# Changing a minibinder against acetate kinase

The target is acetate kinase from Enterobacteriaceae.

Target sequence: MGIHIFRQLLPDAPSVAVFDTAFHQTLDEPAYIYPLPWHYYAELGIRRYGFHGTSHKYVSGVLAEKLGVPLSALRVICCHLGNGSSICAIKNGRSVNTSMGFTPQSGVMMGTRSGDIDPSILPWIAQRESKTPQQLNQLLNNESGLLGVSGVSSDYRDVEQAANTGNRQAKLALTLFAERIRATIGSYIMQMGGLDALVFTGGHWRELSARQIGGLP

Starting binder, 64 residues: MRIEIVEAEEVEEVDNDDDVDFVAVVFLDDDDDDDDDGDYRWVKVIFVDGGKVRIYRVKLRFSR

This is the structural model for those sequences.
Amino acid sequence: MGIHIFRQLLPDAPSVAVFDTAFHQTLDEPAYIYPLPWHYYAELGIRRYGFHGTSHKYVSGVLAEKLGVPLSALRVICCHLGNGSSICAIKNGRSVNTSMGFTPQSGVMMGTRSGDIDPSILPWIAQRESKTPQQLNQLLNNESGLLGVSGVSSDYRDVEQAANTGNRQAKLALTLFAERIRATIGSYIMQMGGLDALVFTGGHWRELSARQIGGLP
Amino acid sequence: MRIEIVEAEEVEEVDNDDDVDFVAVVFLDDDDDDDDDGDYRWVKVIFVDGGKVRIYRVKLRFSR
């Protein structure tokens, strides 16, 4: 199911993006099945695959090493915060849930990606604005997120600067971004039955993690 | 809810051989903290950054 079916579904995707799903092959059905008619999964391979798996795996492994315990002894939530963002719940040394799904678009709010929304919004917009499926995909992936809500930029630092000078939409975008991450973390804590460590990594983890941790050095 | 850093001390700094940067908040068992209202929690904060590992023991207060 892994690389083979993924290449059938996303033939133009880079091979590196395909390998980022490997860590999440340990998801069980309740974590990876979407509640759609069964044939979409069984015949078309529609399910959660997850992404950033190389990062989530490596960082959690290094954490366990620095703590001097096996990773299997820890319940970890790893937040990869960079150009795209995803969150992974790790229990018994295995990925047990993650926020990106069939594609990297779903999950938490990102720089240009909406993350999860009410899917009924899409046909509503399509009819009123005469948008094609490709145009809707462009809207969700490239015109949404921090960019779409702030009206300023897809770059967290630009949005933060605008917020600090009084831009209301920029401030809202940052709050929404943080709240979506917090909500996912809360959900995963409940699914794992607790949490031993919360980890932030990715290209911009210092900037993005400060809002979640509250200003630690 | 507010989270305040009440106390923090660096307890370890070592060279890092790994090629990754992250910060981790590790939740500790209560060891001997006598806070009166139970709103305090000790955590270990691990910074892996710039070829260094820095570990802090941090006391947090969760206030209303």

All structures and outcomes here are computed, with no laboratory measurement behind them.

## Phe22 to Tyr, Ala24 to Ile, Val25 to Trp

Q: Binder Phe22 rests against target Val59, Val62, Leu63, Val199 and Thr201, and Ala24 against Val199. Val25 pairs backbones with target Leu198 and touches Ile213. After these changes, how well does the binder bind?

A: Less well than the parent sequence, by prediction. No reliable pose emerges. Three larger side chains may crowd this strand's fit.

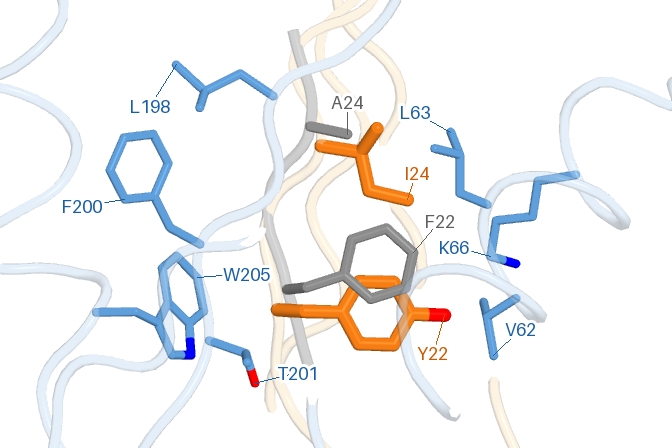
Phe22 to Tyr and Ala24 to Ile near target Val62, Leu63 and Phe200, with old side chains gray, new ones orange and target residues blue. Dashes in these pictures mark polar contacts in a single prediction; the description keeps to bonds found in a majority of the models.

## Ile3 to Val

Q: Binder Ile3 has no stable target contact. Assume it becomes Val. Is binding predicted to drop?

A: No, it is predicted to stay level, and the parent sequence stands. Val3 grazes target Leu216 while binder Phe47 loses that contact, apparently a minor exchange.

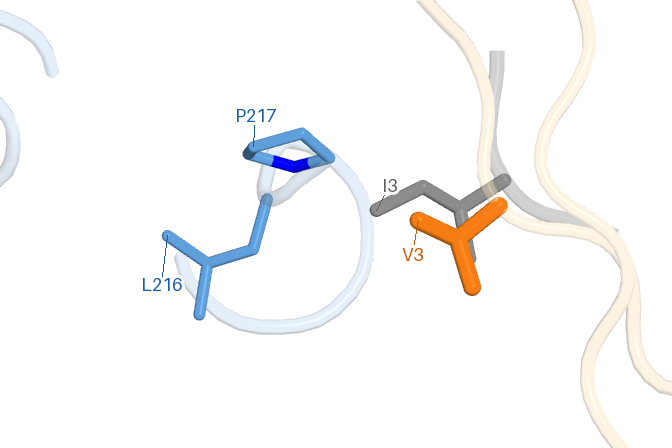
Ile3 to Val near target Leu216 and Pro217.

## Ile5 to Thr, Val23 to Ser, Asp49 to Leu

Q: Binder Ile5 touches target Leu216, and Asp49 forms a salt bridge with Arg206. Val23 pairs backbones with target Phe200 and lies against Phe200 and Trp205. Does this mutant outperform the parent sequence?

A: No, it is predicted to underperform badly, and its placement is uncertain. Losing two hydrophobic side chains and a charge pair together could explain this.

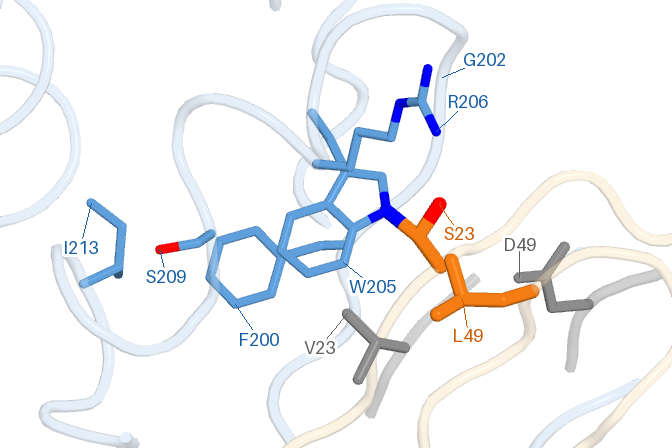
Val23 to Ser and Asp49 to Leu near target Phe200, Trp205 and Arg206.

## Glu4 to Asp, Asn16 to Thr, Asp36 to Pro

Q: Binder Asn16 hydrogen-bonds to target Lys66, while Glu4 and Asp36 have no lasting contacts. How well does this mutant bind?

A: Better, by prediction, so it becomes the parent sequence. Thr16 keeps the hydrogen bond, Asp4 and Pro36 add no contacts, and binder Val45 and Phe47 lose their hold on the target's Leu216–Pro217 end. The contacts do not explain the gain.

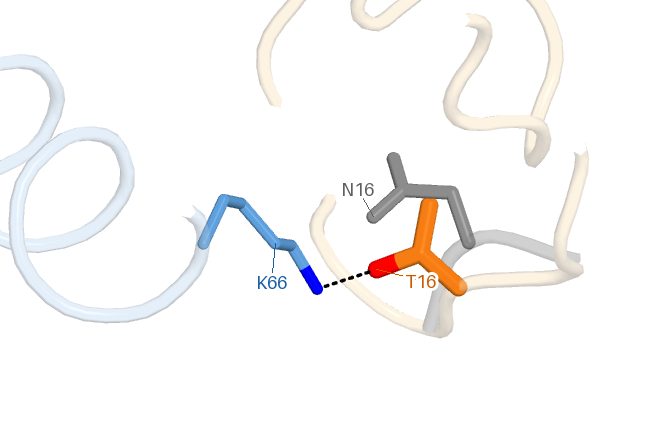
Asn16 to Thr beside target Lys66.

## Asp49 to Glu

Q: Binder Asp49 pairs with target Arg206. Assume it becomes Glu. Is binding predicted to drop?

A: No, it is predicted to hold steady, and the change is set aside. Glu49 keeps the salt bridge, suggesting that either acid can reach the flexible arginine.

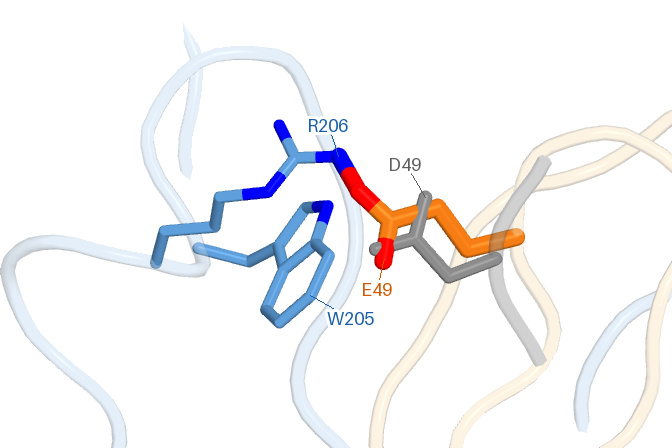
Asp49 to Glu near target Trp205 and Arg206.

## Asp18 to Tyr, Phe22 to Ser, Ala24 to Arg

Q: Binder Asp18 contacts target Tyr58 and Val62 and forms a salt bridge with Lys66, close to the like-charged Glu65. Phe22 and Ala24 both touch target Leu63 and Val199, with Phe22 also reaching Val59, Val62 and Thr201. Does this mutant outperform the parent sequence?

A: No, it is predicted to fall far short, with no dependable pose. Plausibly, Ser leaves the hydrophobic patch unfilled, Arg pushes charge into it, and Tyr forfeits the salt bridge.

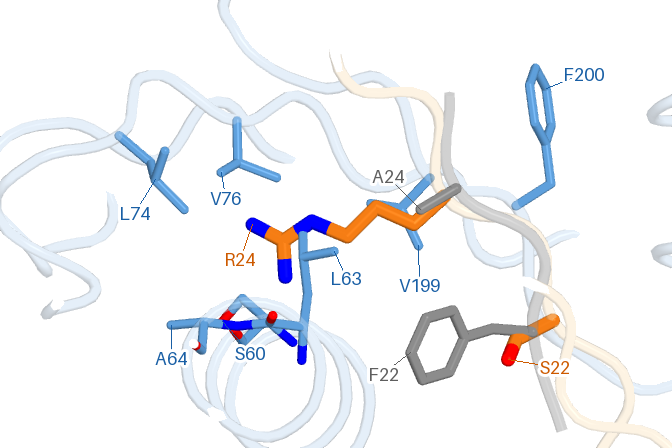
Phe22 to Ser and Ala24 to Arg, laid onto the parent's pose, near target Leu63, Val199 and Phe200.

## Gly38 to Pro

Q: Binder Gly38 sits in a loop without a stable target contact. With Pro there, how well does the binder bind?

A: Probably about as well as before, says the prediction, so Gly stays. Pro38 makes no lasting contact either, and any loop stiffening seems to matter little.

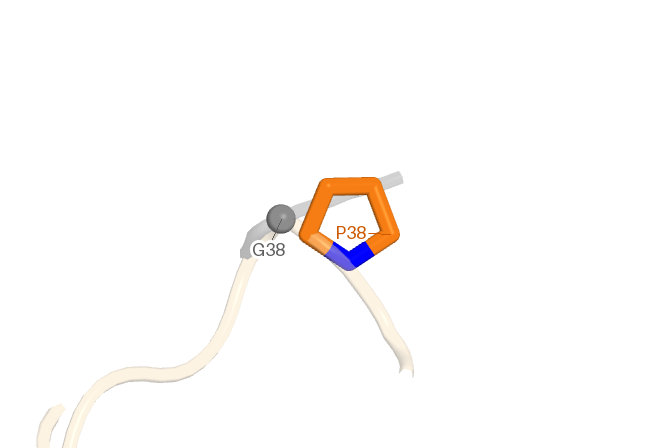
Gly38 to Pro, with no target residue close enough to draw.

## Val25 to Ile

Q: In this parent sequence, binder Val25 only pairs backbones with target Leu198. Assume it becomes Ile. Is binding predicted to drop?

A: No, it is predicted to stay level, and the change is not kept. Ile25 preserves the pairing and reaches target Ile213, but binder Ala24 loses Val199. The two effects may cancel.

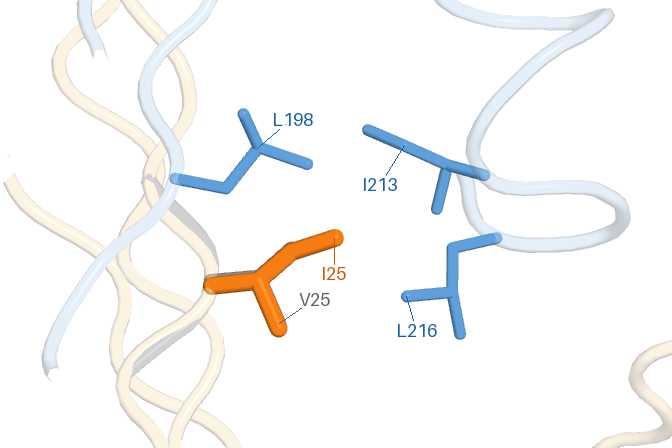
Val25 to Ile near target Leu198, Ile213 and Leu216.

## Asp18 to Asn, Ala24 to Val, Phe27 to Ile

Q: Binder Asp18 contacts target Tyr58, Val62 and Lys66, and Ala24 touches Leu63 and Val199. Phe27 rests on target Leu195 and pairs backbones with Asp196. Does this mutant outperform the parent sequence?

A: No, it is predicted to do far worse, and cannot be placed reliably. Lost charge at 18, extra bulk at 24 or a lost ring at 27 could each contribute.

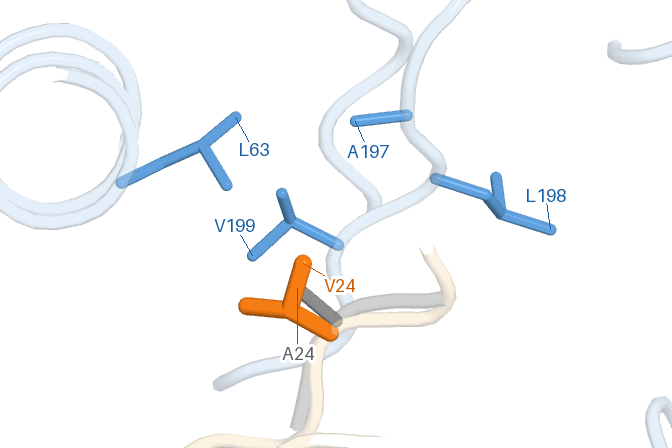
Ala24 to Val near target Leu63, Ala197 and Val199.

## Ile5 to Val, Val25 to Ile, Asp49 to Glu

Q: Binder Ile5 currently has no stable contact, Val25 pairs with target Leu198, and Asp49 with Arg206. After these changes, how well does the binder bind?

A: Better, by prediction, and this becomes the parent sequence. Binder Val5 and Ile3 both form backbone hydrogen bonds with target Gly214. Val5 also touches Gly215 and Leu216, and Ile3 touches Ile213. Ile25 adds target Phe200 and Ile213, and Glu49 adds Trp205. Binder Val45 regains Leu216, though Ala24 loses Val199.

The first strand seems to have settled against the target's end loop. Ile25 and Glu49 are each neutral alone, so the gain may come from Val5 or from the combination.

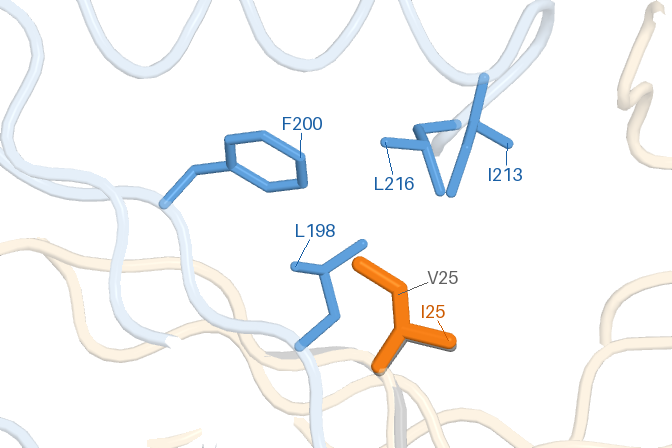
Val25 to Ile near target Leu198, Phe200 and Ile213.

## Ile3 to Val, Val5 to Ile, Asp18 to Glu

Q: Binder Ile3 and Val5 hold the target loop from Ile213 to Leu216, while Asp18 touches Val62 and pairs with Lys66. Assume all three change. Is binding predicted to drop?

A: Yes, it is predicted to drop, so the parent sequence stays. Both bonds to target Gly214 vanish, as do binder contacts from Ile25 to Phe200, Val45 to Leu216 and Tyr56 to Pro217. Glu18 trades the salt bridge for a hydrogen bond to target Tyr58. The loosened first strand is a likely contributor.

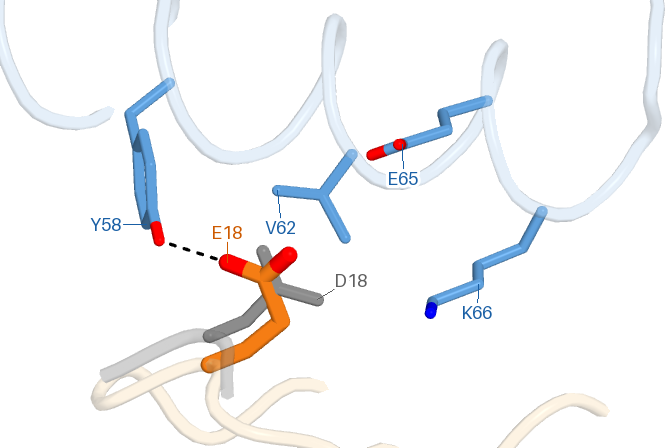
Asp18 to Glu near target Tyr58, Val62, Glu65 and Lys66.

## Ala8 to Leu, Val20 to Tyr, Lys44 to Leu

Q: Binder Val20 lies against target Tyr58 and Val59, while Ala8 grazes Pro217 and Lys44 grazes Leu67. Does this mutant outperform the parent sequence?

A: No, it is predicted to underperform by a wide margin. Tyr20 adds target Ser55, Leu44 still only brushes Leu67, and Leu8 makes no stable contact. Binder Ile3 and Val5 lose their bonds to target Gly214, which may outweigh the added packing.

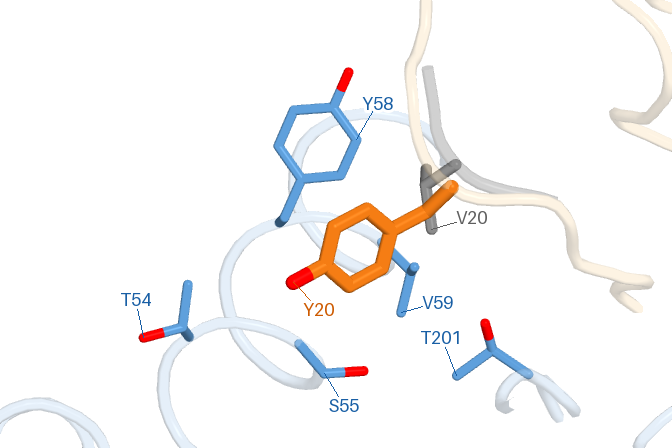
Val20 to Tyr near target Ser55, Tyr58 and Val59.

## Ile3 to Ala, Ala24 to Asp, Ile25 to Val

Q: Binder Ile3 contacts target Ile213 and Gly214, Ala24 touches Leu63, and Ile25 meets Leu198, Phe200 and Ile213. How well does this mutant bind?

A: Far less well, by prediction, and no trustworthy pose appears. Asp24 would put charge against a hydrophobic surface, while the two smaller side chains probably weaken packing around target Ile213.

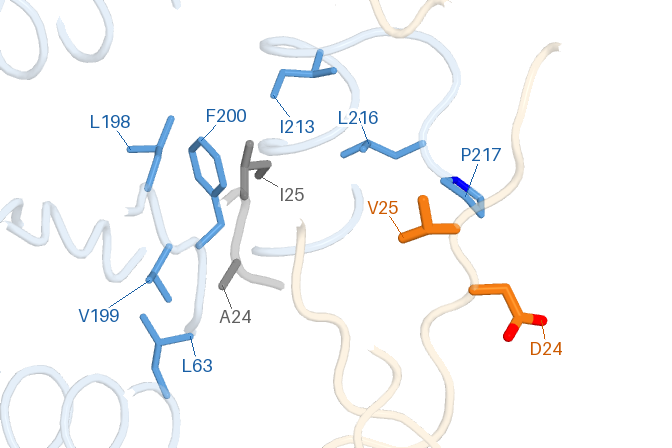
Ala24 to Asp and Ile25 to Val, laid onto the parent's pose, near target Leu63, Phe200 and Ile213.

## Val14 to Tyr

Q: Binder Val14 has no lasting target contact. Assume it becomes Tyr. Is binding predicted to drop?

A: No, it is predicted to rise, making this the parent sequence. Tyr14 only brushes target Lys66. An aromatic ring can rest against a lysine side chain, but so faint a contact hardly explains the gain.

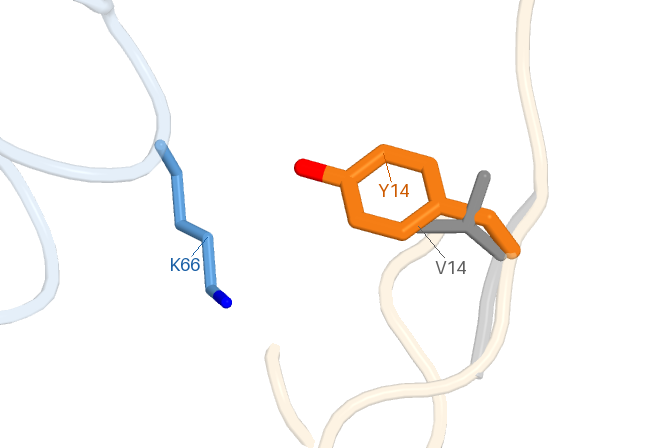
Val14 to Tyr beside target Lys66.

## Ile3 to Trp, Phe22 to Tyr, Phe27 to Tyr

Q: Binder Ile3 contacts target Ile213 and Gly214, Phe22 sits in the patch around Val62, Leu63 and Val199, and Phe27 meets Leu195 and Asp196. Does this mutant outperform the parent sequence?

A: No, it is predicted to underperform and is not kept. Trp3 shifts to target Leu216 and Pro217, and binder Val5 loses its grip on Gly214 through Leu216. Tyr22 loses target Leu63, while Tyr27 keeps its backbone pairing. The bulky Trp may displace the first strand, though no change is isolated.

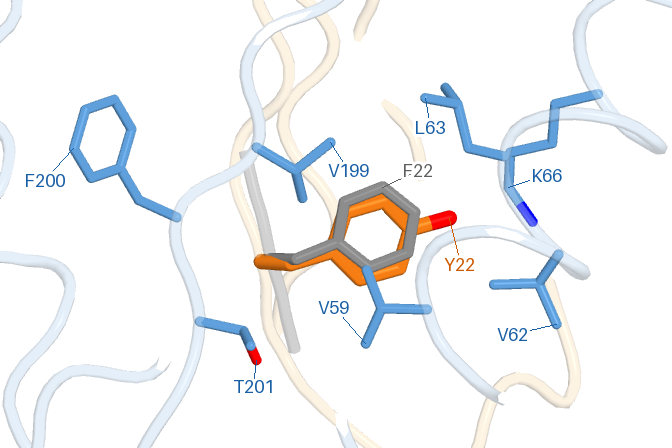
Phe22 to Tyr near target Val59, Val62, Leu63 and Val199.

## What this target wants from a binder

The best design, predicted to bind far better than the start, carries Glu4 to Asp, Ile5 to Val, Val14 to Tyr, Asn16 to Thr, Val25 to Ile, Asp36 to Pro and Asp49 to Glu.

Final sequence: MRIDVVEAEEVEEYDTDDDVDFVAIVFLDDDDDDDPDGDYRWVKVIFVEGGKVRIYRVKLRFSR

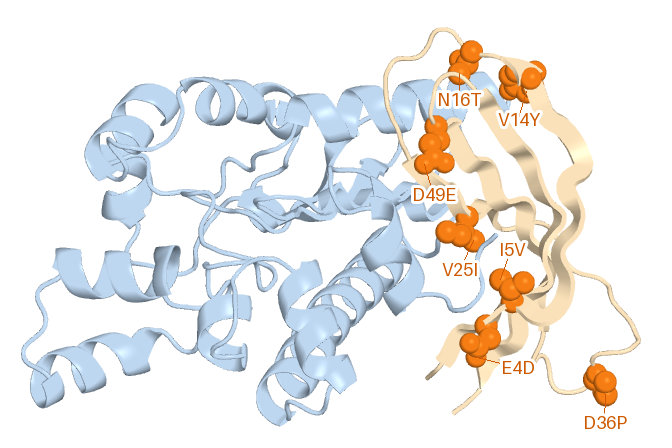
The final complex, with the target pale blue, the binder pale orange and side chains that differ from the start as orange spheres.

The predictions favor a binder strand whose residues 23, 25 and 27 pair backbones with target Phe200, Leu198 and Asp196. One face carries Phe22 and a small Ala24 against the hydrophobic patch around target Leu63. The other carries Val23 and Ile25 against target Phe200, Trp205 and Ile213. They also favor binder Ile3 and Val5, hydrophobic but modest in size, bonded to target Gly214.

At the edges, the favored binder offers Asp18 and a hydrogen-bonding residue at 16 to target Lys66, Tyr14 nearby, and an acid at 49 for target Arg206.

The predictions disfavor larger or charged residues at binder position 24, small polar ones at 22 or 23, and changes that pull the first strand off target Gly214. These warnings come from combined changes, so each position's share remains uncertain.